Q: How does a small protein grip a site where oily side chains, charged groups and the backbone of a strand edge all lie close together? The target is an Asp23/Gls24 family envelope stress response protein from Clostridia, possibly just one domain of it.

Target sequence: MANVGISPESKGKIVYNESIVKGIVAIAVESVEGVKIKVDKKGKSTLKDSVKIVSDKNGIYVTVCVSILYGYNVPDVSYNIQHEIRQNVESMSKYKISKVDVFINDVLFDSALSDN

Starting minibinder: NEREEYLRRIRERYGDPIEEFMRGMEILRKHGVKPKSPPSFKLSDDPDASEVYLEGMEELRRLVREAERQ

Computed backbone of the complex, before any changes:
């Protein structure tokens, strides 16, 4: 048994490195135009608060909270995020994505709109 | 194809509230108003699992009406 006190098959869970998966998810979201990972009140982007990952025997479930830039098509951006997350996680790791949820609860205005 | 079918289903179910959200947030931004409980959307890669939180929509609508009255 190579696992420390855990057998992946007997627990019914996928063993994964959460930090690596969150990093890949962040890269995927950053590649999509018109969206930002939600930042905290201080303007810092934190993966801990914006990316949630859980797993079961069927795979990894990803939830990401984002802000959308005004003027972008929300369904289109959401699809692109889901597609990029799935593509990047499954190609850069051996983990399978079971579901991707995108939460949108804020709108950003670009720098030209927010000041002069 | 799968992309176009997904987009059509999301727009059909949620297109109007999404557009209202986007336009409402722009109006509030222009008036210097920031909602405390804005609406949110969960858009899933299963479109049947997507949802919108209507309580936040009522607050947004109220704030927009108030802002446009002066």
């Amino acid at each position: 048994m190579a696992n420390v006190g855990i057998s992946p098959e007997s627990k019914g869970k996928i063993v994964y490195n959460e930090s690596i998966v969150k990093g890949i998810v962040a890269i995927a979201v950053e590649s999509v135009e018109g969206v930002k990972i939600k930042v905290d009140k201080k303007g810092k982007s934190t993966l801990k608060d914006s990316v949630k990952i859980v797993s079961d025997k069927n795979g990894i479930y990803v939830t990401v909270c984002v802000s959308i830039l005004y003027g972008y098509n929300v369904p289109d951006v959401s699809y692109n995020i889901q597609h990029e997350i799935r593509q990047n996680v499954e190609s850069m790791s051996k983990y399978k994505i079971s579901k991707v949820d995108v939460f949108i609860n804020d709108v950003l205005f670009d720098s030209a709109l927010s000041d002069n | 194809n799968e992309r176009e079918e997904y987009l059509r289903r999301i727009r059909e179910r949620y297109g109007d509230p999404i557009e209202e959200f986007m336009r409402g947030m722009e109006i509030l931004r222009k008036h210097g108003v920031k909602p405390k409980s804005p609406p949110s959307f969960k858009l899933s890669d299963d479109p049947d699992a997507s949802e919108v939180y209507l309580e936040g929509m009522e607050e947004l609508r109220r704030l927009v009406r108030e802002a446009e009255r002066q």

A: Each feature needs its own chemistry: nonpolar cover, a compatible charge or a hydrogen-bonding partner. The starting binder lays a helix across the target's Val74, Pro75, Tyr79 and Val107, and pairs a short strand with the target strand running from Val100 to Ile104. Every structure and binding change here is a model's prediction rather than an experimental observation. Among the residues discussed, those numbered 65 or higher are the target's, and the rest are the binder's.

Q: What does Y6W + K42R do?

A: It is predicted to improve binding and becomes the best design so far. In the binder's helix, Tyr6 lay against the target's Tyr79 and hydrogen-bonded to Gln82; the broader Trp6 gives up that bond but covers both residues and Pro75. On the binder's strand, Arg42 forms a salt bridge with Asp101 that Lys42 lacked. Either swap could account for the gain.

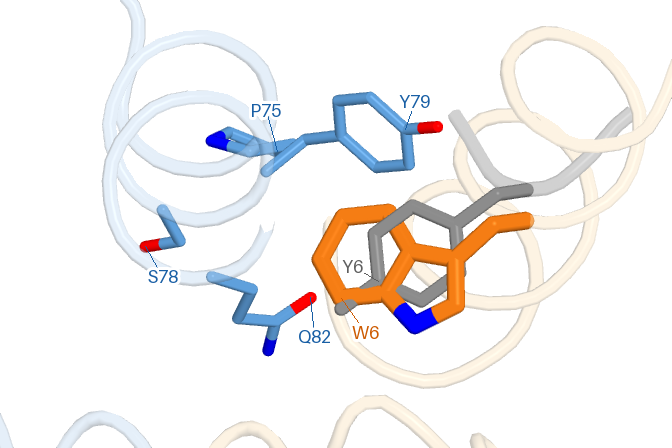
Y6W beside Pro75, Ser78, Tyr79 and Gln82, with the old side chain gray, the new one orange and target residues blue. Throughout, dashed lines are the polar contacts of just the one model drawn; the text goes by what most predictions agree on, which may be fewer bonds.

Q: What about E26Q + D46Y?

A: That variant comes out far behind in the prediction. Gln26 rests on the target's Tyr70 and Phe109 as Glu26 did, adding a hydrogen bond to Tyr70. Loop residue 46, previously without a steady partner, now reaches Tyr79. These gains don't explain the drop, though contacts lost elsewhere, including Trp6 with Gln82, may contribute.

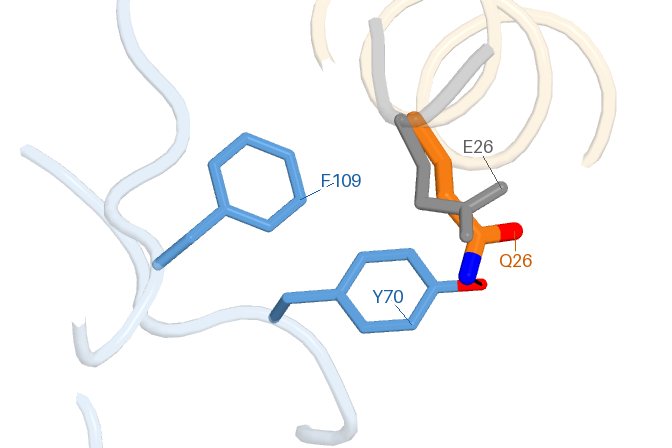
E26Q beside the target's Tyr70 and Phe109.

Q: And P38V + F41Y + S44K?

A: Together they are predicted to impair binding sharply. Tyr41 keeps the backbone bond to the target's Ile104 and adds contact with Val74. However, Lys44 loses the hydrogen bond from Ser44 to Asp101, and Val38 removes a loop proline that grazed Asn105. The lost bond or a looser loop could be responsible.

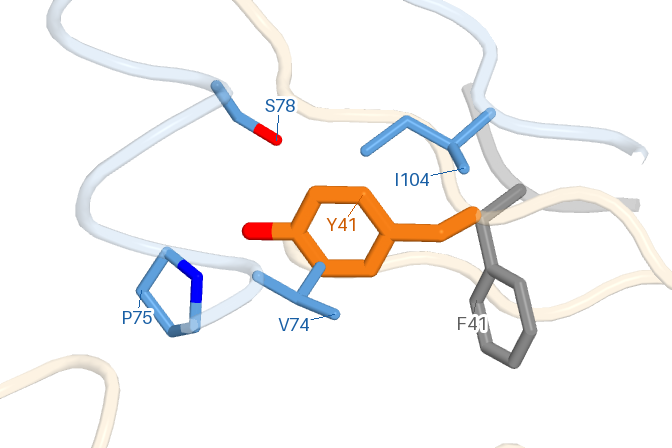
F41Y with the target's Val74, Pro75, Ser78 and Ile104.

Q: How does R3N + S40F fare?

A: It comes out well behind in the prediction. Arg3 formed a salt bridge with the target's Asp76 and a hydrogen bond with Asn80, while the shorter, neutral Asn3 keeps only the contact with Tyr79. Phe40 touches the same Phe103 and Asn105 as Ser40, so its bulk wins no new partner.

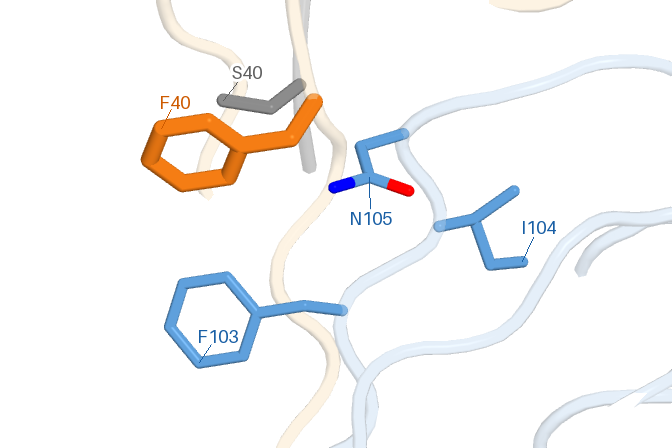
S40F next to the target's Phe103, Ile104 and Asn105.

Q: What happens with E26W + R29L + S44E?

A: Predicted binding is heavily impaired, and the model cannot place the binder reliably. Previously, Glu26 and Arg29 covered the target's Tyr70 and Phe109 between them, and Ser44 bonded to Asp101. A glutamate facing that aspartate might be repelled, but the new contacts are unknown.

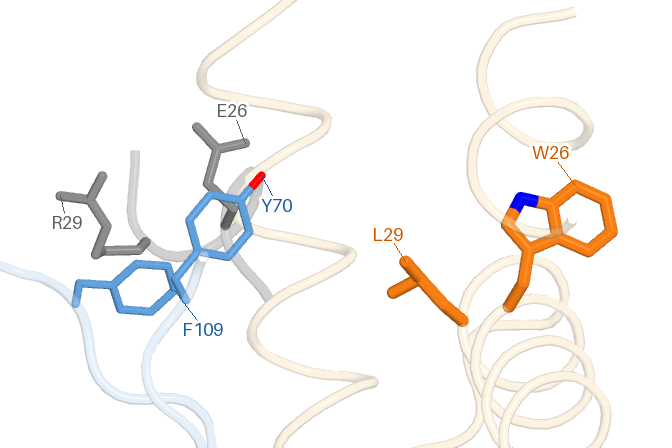
E26W and R29L near the target's Tyr70 and Phe109, with the variant laid onto the earlier design's pose.

Q: What follows from R3E + L43F?

A: The prediction is about level, so the best design so far stands. Glu3 loses the bonds to the target's Asp76 and Asn80. Phe43 preserves the strand's backbone bonds to Gln82 and Val102, and extends its nonpolar contact from Ile104 to Val74 and Ser78. The swaps may offset each other, or both may matter little.

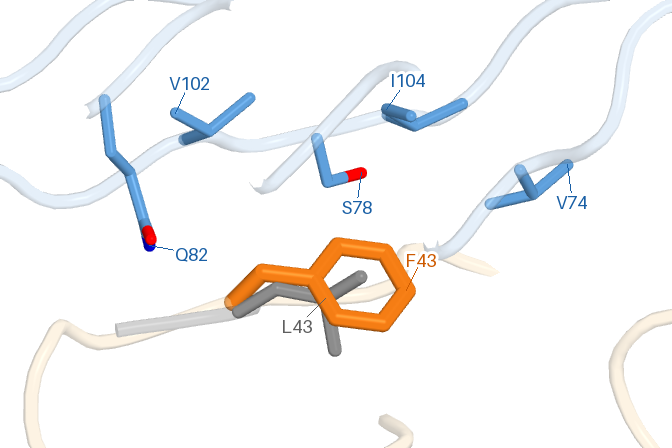
L43F among the target's Val74, Ser78, Gln82, Val102 and Ile104.

Q: How about R29Q + R42D + D45N?

A: This variant falls far behind in the prediction. Gln29 still meets the target's Phe109. Asp42 finds a salt bridge with Lys99 but brings negative charge close to Asp101, formerly the partner of Arg42. Loop residue Asp45 had a salt bridge to Arg86 and hydrogen bonds to the Val100 backbone, and Asn45 holds nothing steadily. This end of the strand pairing seems to come undone.

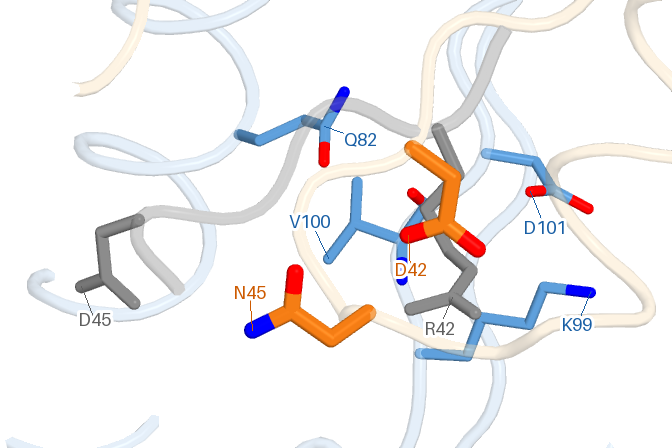
R42D and D45N near the target's Gln82, Lys99, Val100 and Asp101, with the old binder laid onto the new pose.

Q: What does L7M + M22R + P39V give?

A: It is predicted to impair binding greatly. Met22 lay against the target's Tyr70, Val74 and Val107, whereas Arg22 has no stable contact, plausibly because a charge suits that oily patch poorly. Met7 adds Asp76 to the Pro75 contact Leu7 made, and position 39 only brushes the target with either side chain.

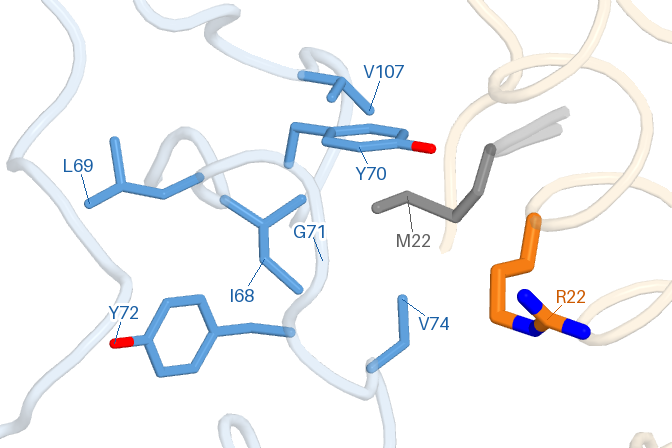
M22R by the target's Ile68, Tyr70, Val74, Val107 and neighbouring loop residues.

Q: And R3N + E26G?

A: The pair comes out behind in the prediction. Asn3 again lacks the bonds to the target's Asp76 and Asn80, and Gly26 leaves Tyr70 and Phe109 with hardly any cover from that position. Since Glu3 lost the same bonds with no net cost, suspicion leans toward the glycine, which also tends to destabilize helices.

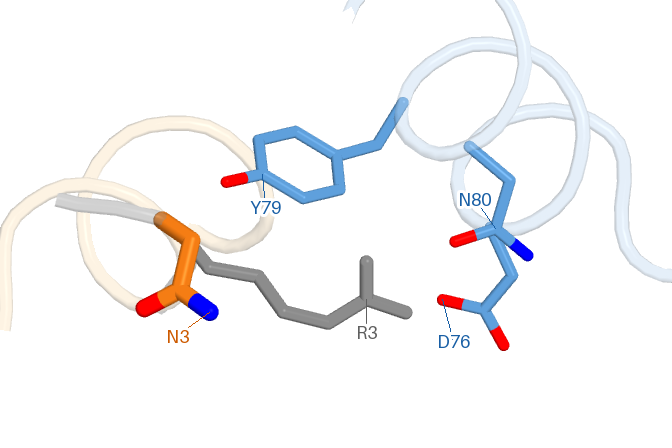
R3N beside the target's Asp76, Tyr79 and Asn80.

Q: What comes of N1S + S40V + A49E?

A: The variant comes out ahead in the prediction, and all three swaps carry forward. Loop residue Ala49 had no steady partner, but Glu49 forms a salt bridge with the target's Lys99, a plausible source of the gain. Val40 keeps Phe103 and lets go of Asn105; its branched shape may favor an extended backbone leading into the strand. Position 1 stays clear of the target.

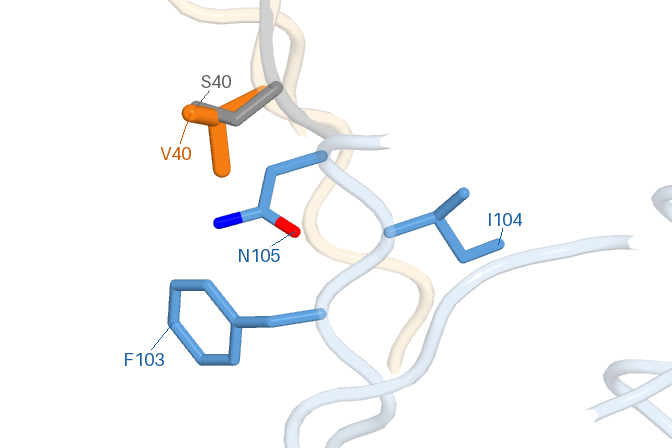
S40V next to the target's Phe103, Ile104 and Asn105.

Q: What is the effect of W6Y + R11G + V40L?

A: Binding is predicted to be impaired. Tyr6 hydrogen-bonds to the target's Ser78 and Gln82 but loses the Pro75 contact Trp6 had. Gly11 forfeits everything Arg11 offered: a hydrogen bond to Asn73, contact with Pro75 and a salt bridge to Asp76. Leu40 adds Asn105, which apparently cannot make up for the thinner cover around Pro75.

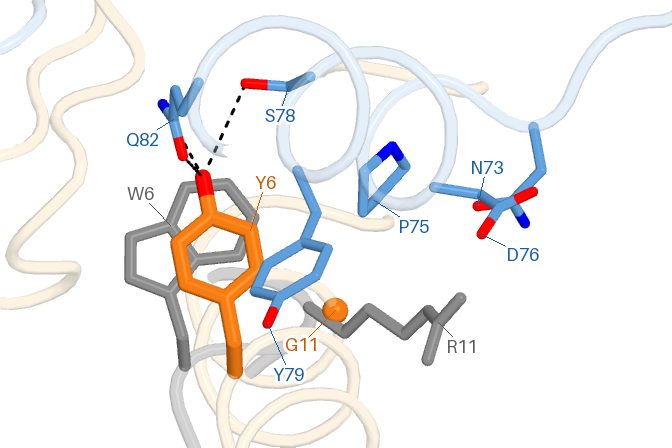
W6Y and R11G around the target's Asn73, Pro75, Asp76, Ser78, Tyr79 and Gln82.

Q: Where does E2P + I18A + F21M land?

A: It lands ahead in the prediction and is now the best design so far. Pro2, like Glu2, has no lasting target contact. In the helix, Ala18 keeps the target's Val74 but drops Pro75, and Met21 keeps Val107 but drops Asp106. Elsewhere, Met22 gains Ile68, Met25 gains Phe109 and Pro38 gains Asp106, while Arg3 loses its polar bonds and Trp6 leaves Pro75. Slimmer side chains may let the helix settle differently.

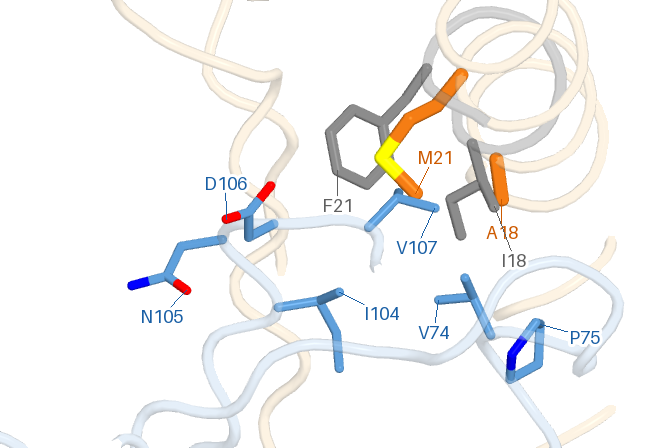
F21M and I18A facing the target's Val74, Pro75 and Ile104 through Val107.

Q: What about A18G + P39Y?

A: A large impairment of binding is predicted. Gly18 loses the methyl group that rested on the target's Val74, and Tyr39 skims Ile104 and Asn105 just as Pro39 did. Arg3 regains its bridge to Asp76, but Arg11 loses its own. Added flexibility in both helix and loop is a possible cause.

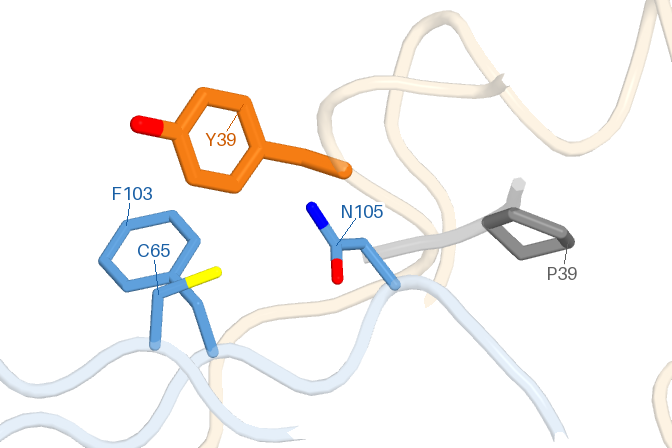
P39Y near the target's Cys65, Phe103 and Asn105, with the old binder laid onto the new pose.

Q: How does A18S + E26M + P38G do?

A: The prediction puts it far behind. Ser18 stays on the target's Val74 and adds a hydrogen bond to its backbone. Met26 still covers Tyr70 and Phe109 but cannot make the hydrogen bond Glu26 had with Tyr70. Gly38 gives up the proline's contact with Asp106 and its rigidity. No single swap can be blamed.

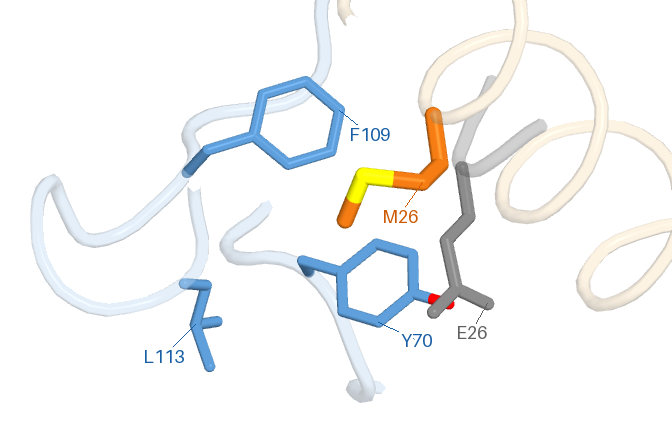
E26M with the target's Tyr70, Phe109 and Leu113.

Q: And R42L + Y53M?

A: Predicted binding is essentially unchanged, and neither swap is kept. Leu42 still lies on the target's Phe103, shedding both the salt bridge to Asp101 and an unfavorable closeness to Lys99, effects that may cancel. Loop residue Met53 scarcely reaches Phe103, which Tyr53 covered. Neither that bridge nor that ring appears essential.

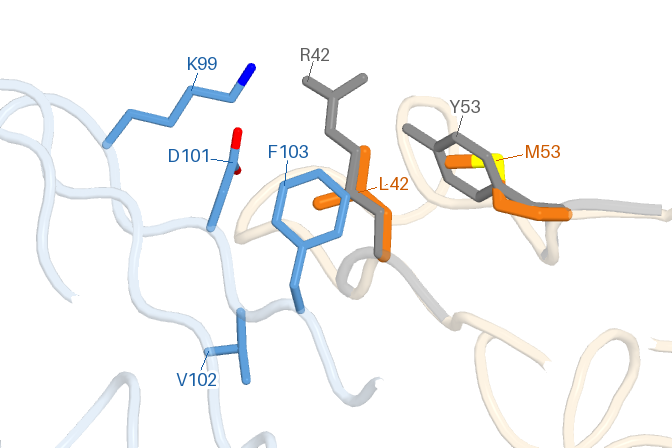
R42L and Y53M over the target's Lys99, Asp101, Val102 and Phe103.

Q: What does W6F + M22Q + R42E do?

A: It comes out behind in the prediction. Phe6 keeps the target's Tyr79 but loses Ser78 and Gln82. Gln22 hydrogen-bonds to the backbone of Gly71 and Tyr72, yet abandons the nonpolar Ile68 and Val107 that Met22 covered. Glu42 replaces the salt bridge to Asp101 with like charges close together. Each could contribute.

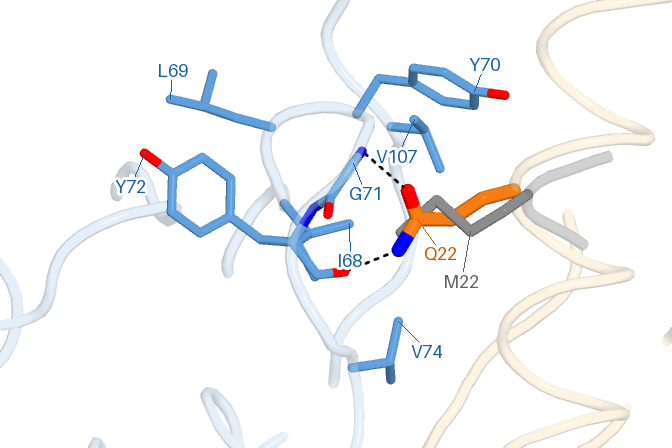
M22Q by the target's Ile68, Tyr70, Gly71, Tyr72, Val74 and Val107.

Q: How does L7F + F41M fare?

A: These swaps are predicted to impair binding severely. Phe7 spreads from the target's Pro75 onto Asp76 and Tyr79, and Met41 keeps the backbone bond to Ile104 while adding Val74. Only the contact between Trp6 and Ser78 is lost, so the contacts leave the size of the drop unexplained.

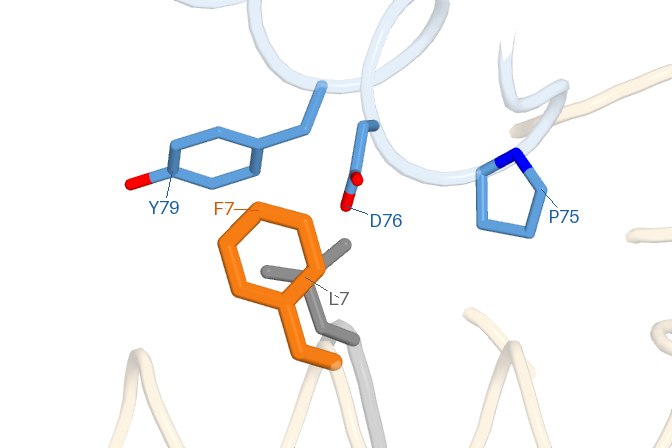
L7F against the target's Pro75, Asp76 and Tyr79.

Q: Which design is best overall?

A: The one combining Y6W + K42R, N1S + S40V + A49E and E2P + I18A + F21M. It comes out far ahead of the start in the prediction, with a confidently modelled interface.

Its sequence: SPREEWLRRIRERYGDPAEEMMRGMEILRKHGVKPKSPPVFRLSDDPDESEVYLEGMEELRRLVREAERQ

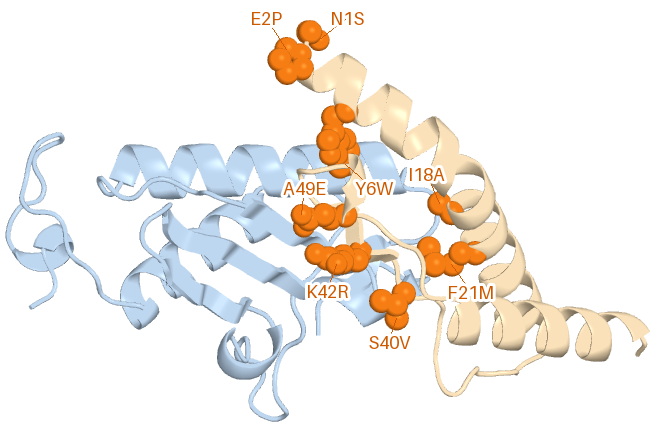
The whole final complex, with the target pale blue, the binder pale orange and side chains that differ from the start as orange spheres.

Q: What does this target want from a binder?

A: Swaps always came in groups, so preferences at single positions are inferences. The predictions favor a strand whose residues 41 and 43, followed by Asp45, bond to the backbone of the target's Ile104, Val102 and Val100. Around it, they favor Ser44 facing Asp101, acidic residues at 45 and 49 for Arg86 and Lys99, and a compact Val40. Position 42 accepts arginine or leucine over Phe103.

Along the helix, they favor a broad Trp6 on the target's Tyr79, Leu7 and Ile10 on Pro75, Arg11 by Asp76 and a small Ala18 on Val74. Flexible, nonpolar methionines at 21, 22 and 25 cover the Val107 patch, while Glu26 and Arg29 meet Tyr70 and Phe109.

They argue against acids at 42 or 44 near the target's Asp101, polar side chains at 22 and glycine in the helix. Every variant replacing Leu7, Pro38, Pro39 or Phe41 also falls far behind in the prediction, even when the new side chain touches more of the target.